Swapping residues in a nanobody against an HNH endonuclease

The target was an HNH endonuclease from Myxococcota, or possibly one domain of it: MSSRTRWLVLAVVATDTTFVRARYGDHEAFIGKCLHCGARLVVGLDGEPVSRATIEHVLPRAHGGTDALENLALACARCNSEKGVRHDSKPRFDGRLAEVVESLAKRRMERWAEPPESLREAHARYLARREPPKKRR

The starting nanobody, numbered sequentially along its chain, was: QVQLQESGGGLVQAGGSLRLSCAASGSTFSRLNMGWYRQAPGKLRELVAAITGSGFTAYADSVKGRFTISRDNAKNTVYLQMNSLKAEDTAVYYCNARQRPDFENYDYWGQGTQVTVSS

Folding the sequences together gives this model.
Amino acid sequence: MSSRTRWLVLAVVATDTTFVRARYGDHEAFIGKCLHCGARLVVGLDGEPVSRATIEHVLPRAHGGTDALENLALACARCNSEKGVRHDSKPRFDGRLAEVVESLAKRRMERWAEPPESLREAHARYLARREPPKKRR
Amino acid sequence: QVQLQESGGGLVQAGGSLRLSCAASGSTFSRLNMGWYRQAPGKLRELVAAITGSGFTAYADSVKGRFTISRDNAKNTVYLQMNSLKAEDTAVYYCNARQRPDFENYDYWGQGTQVTVSS
Repeated sequence: MSSRTRWLVLAVVATDTTFVRARYGDHEAFIGKCLHCGARLVVGLDGEPVSRATIEHVLPRAHGGTDALENLALACARCNSEKGVRHDSKPRFDGRLAEVVESLAKRRMERWAEPPESLREAHARYLARREPPKKRR
Repeated sequence: QVQLQESGGGLVQAGGSLRLSCAASGSTFSRLNMGWYRQAPGKLRELVAAITGSGFTAYADSVKGRFTISRDNAKNTVYLQMNSLKAEDTAVYYCNARQRPDFENYDYWGQGTQVTVSS
């Protein structure tokens, strides 16, 4: 896993109050909960996911979701895959999808904590690098 | 340590409006996640509205369209504008601040302010 991806995972862990330091075998890890199903997620202190946790967008990118930390969460691989099939790729943002997104957003905000200043600044630089390439020389 | 002081509660007729305020001290306000919770007798405390340092908001379903949370970082104050009040909005309203330095959770609570909606 790239250092940028590990960094982003740690940024999500830092802003998600369900993740706490706990013993995992002979080492410590961050142990928290999938945004969808509440299943246990394990992330190394260096940001490497142990339990196949993946980053999820609360409002899907296909429907205008951004990479703001408030729109990001960790999910188990199963839930992230199932959401993509059932919701993220839908051509319409219908009332059922809106209810799911609202429920997830409420859940994310219930577990939200403000990141420290240094993390907020690093995340802003991360967002700036994701601008599309300029057209025309 | 964060200290929170609520104000603005009281008795109001159904359909009326009320504005709650919560002044915070003891930490950098812009780094606090602020929220309003409420608790009616015999019920668990529930989230009403939350606002991040960046200004993102979330609301309980029961208050959407009627309540608005806002913050004034210059005054270290969070507000809850409550419109179209109903009897079921009667509760003690608590201000909450949250911070998570070094991956450790800290929650701070005000003492609460009573809101009573008469029919």

All structures and outcomes here were computed rather than measured, with each effect judged by comparing predicted interfaces.

The first candidate changed arginine 31 to methionine in CDR1 and phenylalanine 56 to leucine in CDR2, and it outperformed the starting design in silico. Arg31 had only grazed the target's Glu114 and Glu117, whereas methionine settled against Glu114 and Pro116. Leucine kept the ring's contact with target Glu70, and an unfavorable approach between binder Asp61 and target Glu102 disappeared. Either swap could have been responsible, and both went forward in the new parent, the design to beat.

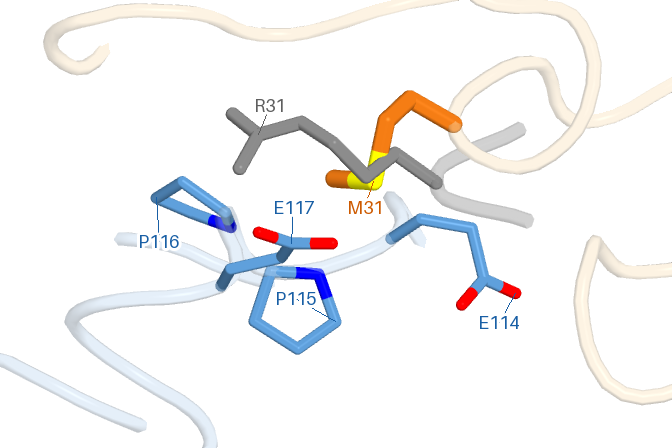
Arginine 31 to methionine near target Glu114, Pro116 and Glu117, with the old side chain gray, the new one orange and target residues blue. Throughout, dashed lines are the polar contacts of just the one model drawn; only those that persist from model to model count as bonds in the text.

Next came arginine 98 to valine in CDR3, which underperformed the parent by a wide margin. The arginine had hydrogen-bonded to the backbone of target Glu110, something a short hydrocarbon side chain cannot do. With valine the nanobody could not be placed reliably, suggesting that this bond helped anchor it.

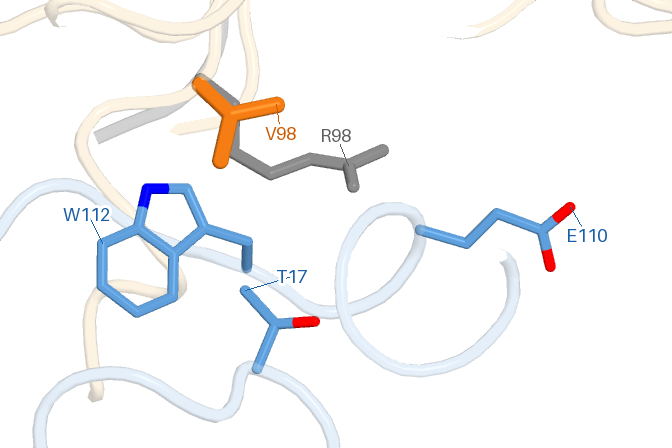
Arginine 98 to valine, overlaid on the parent's pose, with target Thr17, Glu110 and Trp112.

Swapping asparagine 33 to glutamate in CDR1, along with tyrosine 59 to glutamine in CDR2, gave a candidate that greatly underperformed. Glutamate touched target Trp112 but lacked the asparagine's hydrogen bond to its backbone, while position 59 stayed at the fringe of target Lys106. A negative charge beside an aromatic ring and several target glutamates was a plausible culprit, though the swaps were not separated.

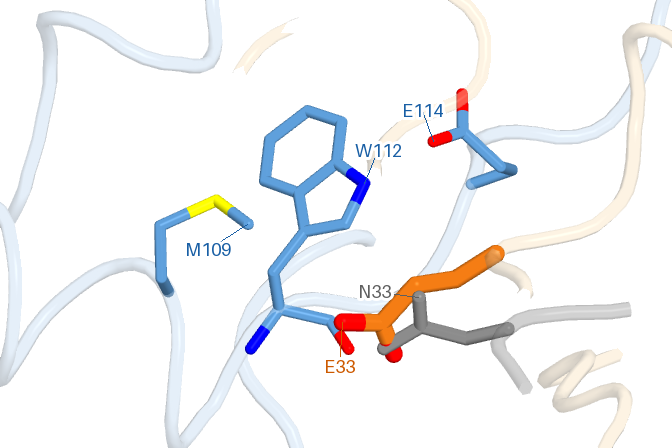
Asparagine 33 to glutamate beside target Met109, Trp112 and Glu114.

With methionine 31 back to arginine and asparagine 33 to leucine, the next candidate outperformed the parent. Arg31 now formed a salt bridge with target Glu117. Leu33 gave up the backbone hydrogen bond to Trp112 but laid a nonpolar surface against that residue, and binder Arg98 gained a bond to the Trp112 backbone. Hydrophobic contact may therefore have suited position 33, although the credit could not be divided. Both swaps were kept.

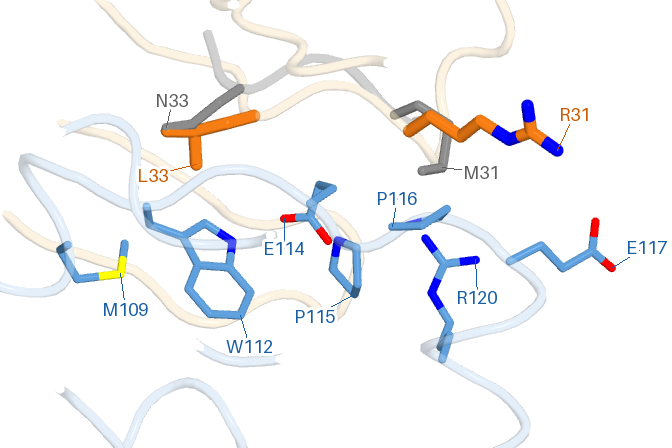
Methionine 31 to arginine and asparagine 33 to leucine, with target residues including Trp112, Glu114 and Glu117.

Asparagine 105 to aspartate in CDR3 underperformed severely. The asparagine had rested against target Thr17 and hydrogen-bonded to its backbone. Aspartate has nearly the same shape, but it is charged and its side chain cannot donate a hydrogen bond. No dependable binding mode emerged, so the amide itself probably mattered.

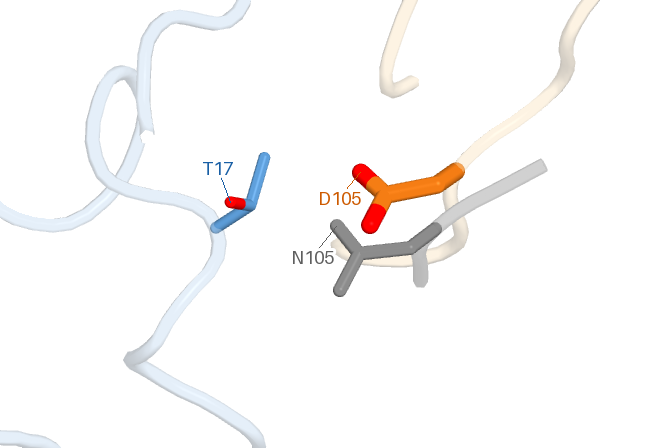
Asparagine 105 to aspartate next to target Thr17.

Changing leucine 56 to isoleucine made no real difference in silico. In this parent the leucine touched both Glu70 and Met109 of the target, and its isomer reached only Glu70. That extra contact apparently counted for little, and leucine stayed.

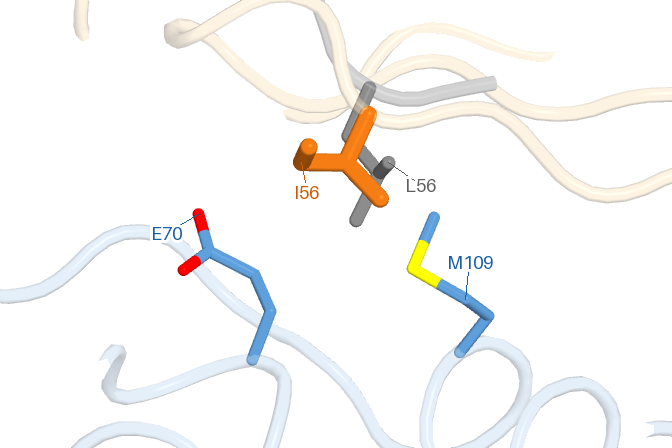
Leucine 56 to isoleucine near target Glu70 and Met109.

The candidate with arginine 98 to glutamine also underperformed heavily, as the valine had. By now Arg98 lay against target Thr17 and bonded to the backbones of Glu110 and Trp112. Glutamine can donate hydrogen bonds but is shorter and neutral, and the predicted placement again became uncertain. Polarity alone did not seem to be enough.

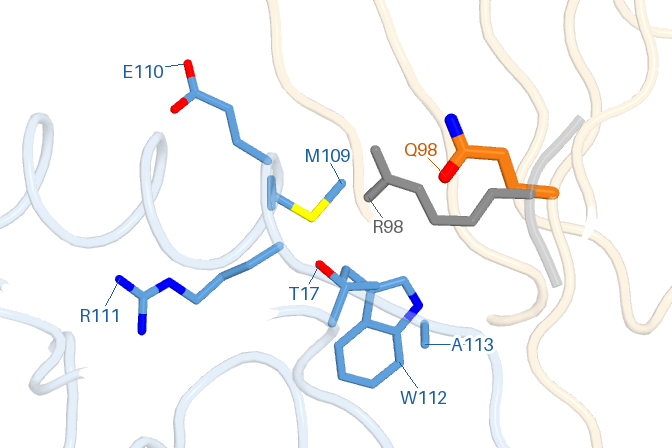
Arginine 98 to glutamine, with target Thr17 and the stretch from Met109 to Ala113.

Arginine 31 to tyrosine, paired with serine 54 to aspartate in CDR2, underperformed the parent. Tyrosine replaced the salt bridge to target Glu117 with a hydrogen bond and side-chain contact. Ser54 had hydrogen-bonded to target Glu70, and aspartate instead put a like charge beside it while pairing with target Arg120. The new salt bridge may not have paid for that repulsion and the loss at position 31.

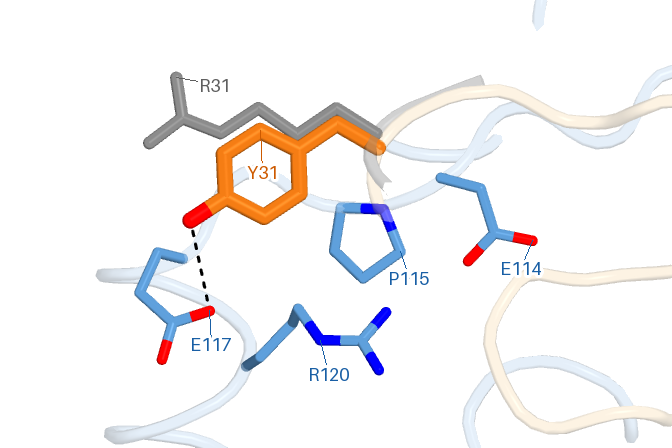
Arginine 31 to tyrosine near target Glu114, Glu117 and Arg120.

Tyrosine 59 to aspartate left the candidate level with the parent and was not adopted. Both side chains made only glancing contact with target Lys106, and no salt bridge formed. Such tolerance made Glu33 the likelier cause of the earlier drop involving Gln59, without proving it.

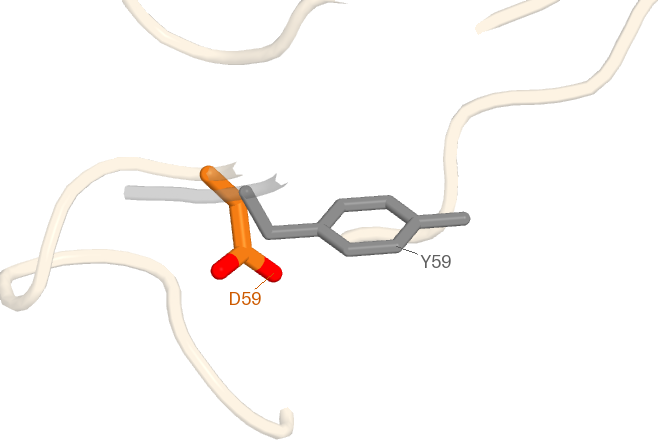
Tyrosine 59 to aspartate, with no target residue near enough to draw.

For serine 30 to lysine in CDR1, performance was essentially unchanged. Lysine might have paired with target Glu114, but like the serine it hardly reached that residue. The position seemed too peripheral for charge to help, and serine was retained.

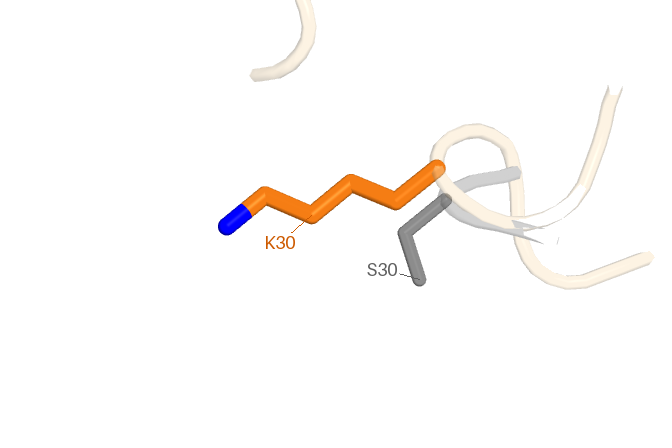
Serine 30 to lysine, with no target residue within drawing range.

Threonine 52 to asparagine in CDR2 outperformed the parent. Asparagine preserved the threonine's contacts with target Met109 and Trp112 and added a hydrogen bond to Glu70. Its amide extends farther than the threonine hydroxyl, which probably let it reach the carboxylate without sacrificing any packing. The gain belonged to this one swap, and the candidate became the parent.

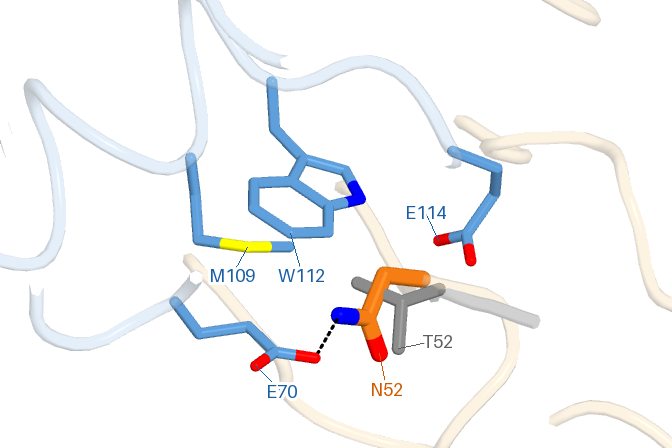
Threonine 52 to asparagine among target Glu70, Met109, Trp112 and Glu114.

When asparagine 105 was changed to glycine, the candidate underperformed sharply. Position 105 lost its hold on target Thr17, binder Arg100 lost contact with target Asp16, and the salt bridge from binder Asp102 to target Arg21 broke. Binder Arg31 regained its pairing with Glu117, which had lapsed in the parent, but this did not compensate. Asn105 may have steadied CDR3 as well as gripping Thr17.

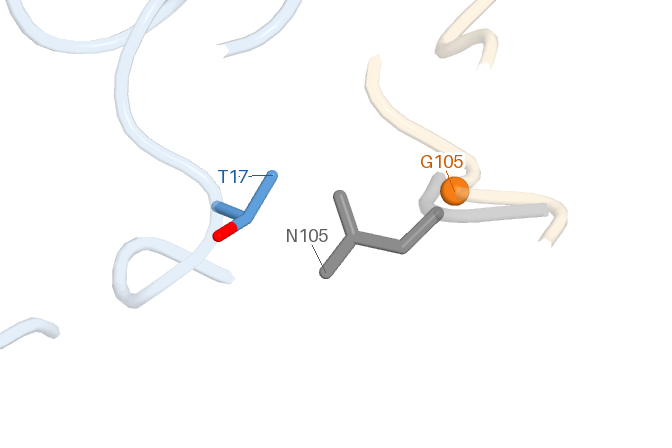
Asparagine 105 to glycine beside target Thr17.

Arginine 31 to lysine together with glycine 53 to histidine in CDR2 performed about as well as the parent. Neither residue at position 31 did more than brush the target. Histidine kept the glycine's backbone hydrogen bond to target Glu114 and added a side-chain bond and packing there. However, binder Asn52 lost contact with Trp112 and the Asp102 salt bridge vanished, so gains and losses may have cancelled. Neither swap was kept.

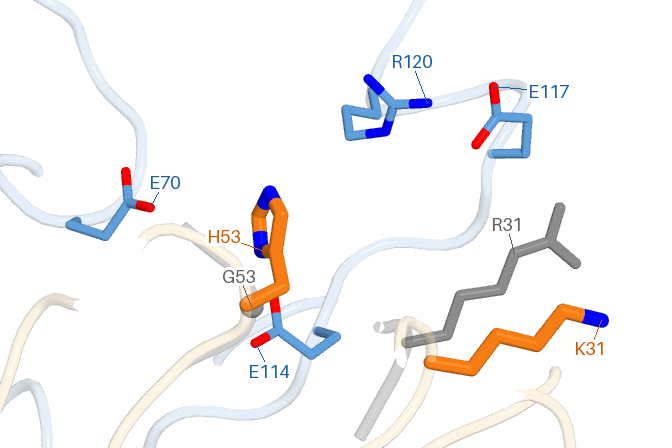
Glycine 53 to histidine and arginine 31 to lysine, with target Glu70, Glu114, Glu117 and Arg120.

A large underperformance followed from arginine 100 to phenylalanine in CDR3. Arg100 had hydrogen-bonded to the backbones of target Val13, Ala14, Asp16 and Phe19, where a helix gives way to a loop, while lying against Asp16, Thr17 and Ala113. A guanidinium group is well suited to a cluster of backbone carbonyls. The phenyl ring offered no donors, and the prediction failed to settle on a complex.

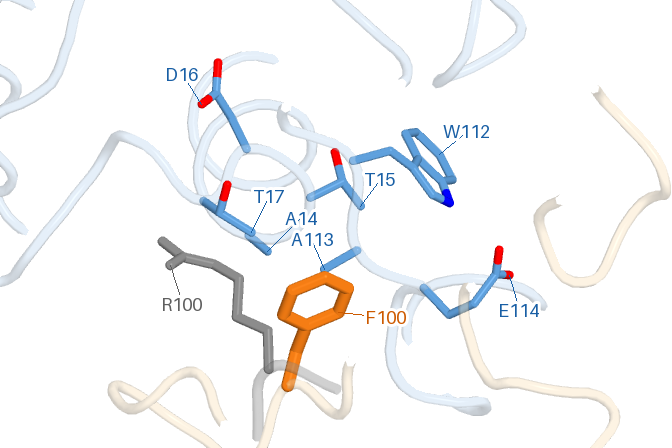
Arginine 100 to phenylalanine, overlaid on the parent's pose, with target Ala14 to Thr17 and Trp112 to Glu114.

The candidate combining arginine 98 to lysine with asparagine 105 to valine underperformed by a long way. Lysine kept the positive charge but made no consistent contact with the target, and valine touched Thr17 without the hydrogen bond. Binder Arg100 also lost its contact with Asp16, and Asp102 its bridge to Arg21. Both positions had already proved sensitive, so either swap might have been enough.

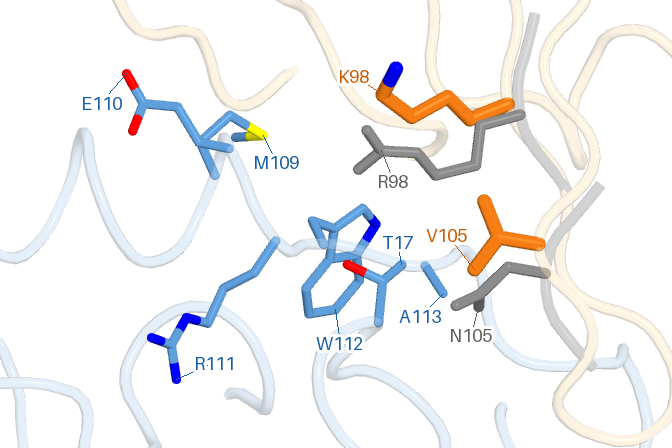
Arginine 98 to lysine and asparagine 105 to valine, with target Thr17 and Met109 to Ala113.

Phenylalanine 103 to leucine in CDR3 roughly matched the parent and was not carried forward. The ring had covered target Val13, Ala14 and Phe30, and leucine still reached the latter two, so a smaller hydrophobe appeared adequate. The Arg100 contact with Asp16 and the Asp102 salt bridge were lost here too, suggesting that their loss did not by itself explain the large drops elsewhere.

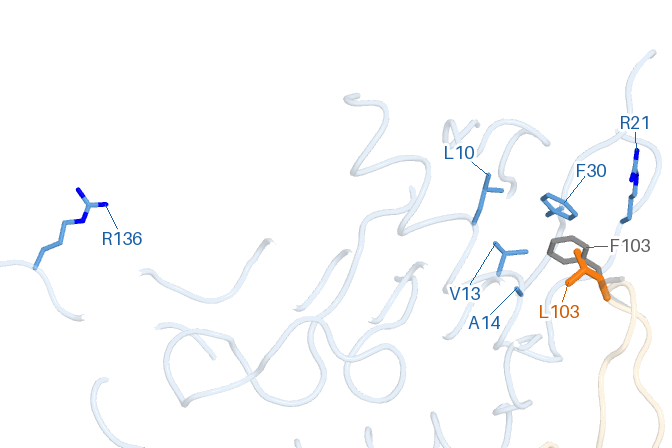
Phenylalanine 103 to leucine, with target residues including Val13, Ala14 and Phe30.

Asparagine 52 to histidine, made alongside arginine 100 to tyrosine, underperformed drastically. The swaps removed both the amide that bonded to target Glu70 and the guanidinium that held the backbone around Ala14, and no trustworthy placement was found. The earlier phenylalanine result suggested that losing Arg100 was sufficient, leaving the effect of His52 unknown.

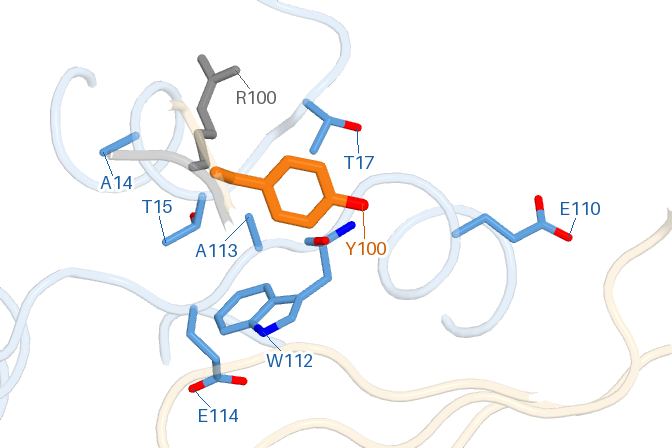
Arginine 100 to tyrosine, overlaid on the parent's pose, with target residues including Ala14, Thr17, Trp112 and Ala113.

The best design overall was the candidate that introduced Asn52. It differed from the start by asparagine 33 to leucine, threonine 52 to asparagine and phenylalanine 56 to leucine, and it far outperformed the start in silico, with a confidently predicted interface.

Its sequence was: QVQLQESGGGLVQAGGSLRLSCAASGSTFSRLLMGWYRQAPGKLRELVAAINGSGLTAYADSVKGRFTISRDNAKNTVYLQMNSLKAEDTAVYYCNARQRPDFENYDYWGQGTQVTVSS

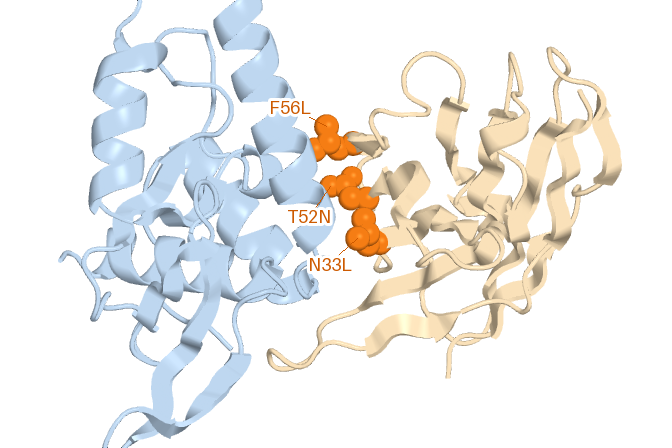
The final complex, with the target pale blue, the nanobody pale orange and side chains that differ from the start as orange spheres.

Above all, the predictions favored CDR3 side chains that hydrogen-bond to the target's backbone: Arg98 to Glu110 and Trp112, Arg100 to the stretch from Val13 to Phe19, and Asn105 to Thr17. Every candidate that altered one of these underperformed greatly, even with chemically similar replacements. Nearby, binder position 103 accepted either phenylalanine or leucine against target Ala14 and Phe30.

Around target Met109, Trp112 and Glu70, the favored binder had leucine at 33, leucine or isoleucine at 56, and the neutral donors Asn52 and Ser54 facing the glutamate, with the backbone of residue 53 bonded to Glu114. Salt bridges from binder Asp61, Lys64 and Asp102 to target Lys106, Glu102 and Arg21 completed the modelled interface, though those binder residues were never swapped. The swaps tried alone at peripheral positions 30 and 59 offered nothing. The predictions argued against disturbing the CDR3 anchors and, less firmly because those swaps came in pairs, against acidic side chains at 33 or 54 on this glutamate-rich surface.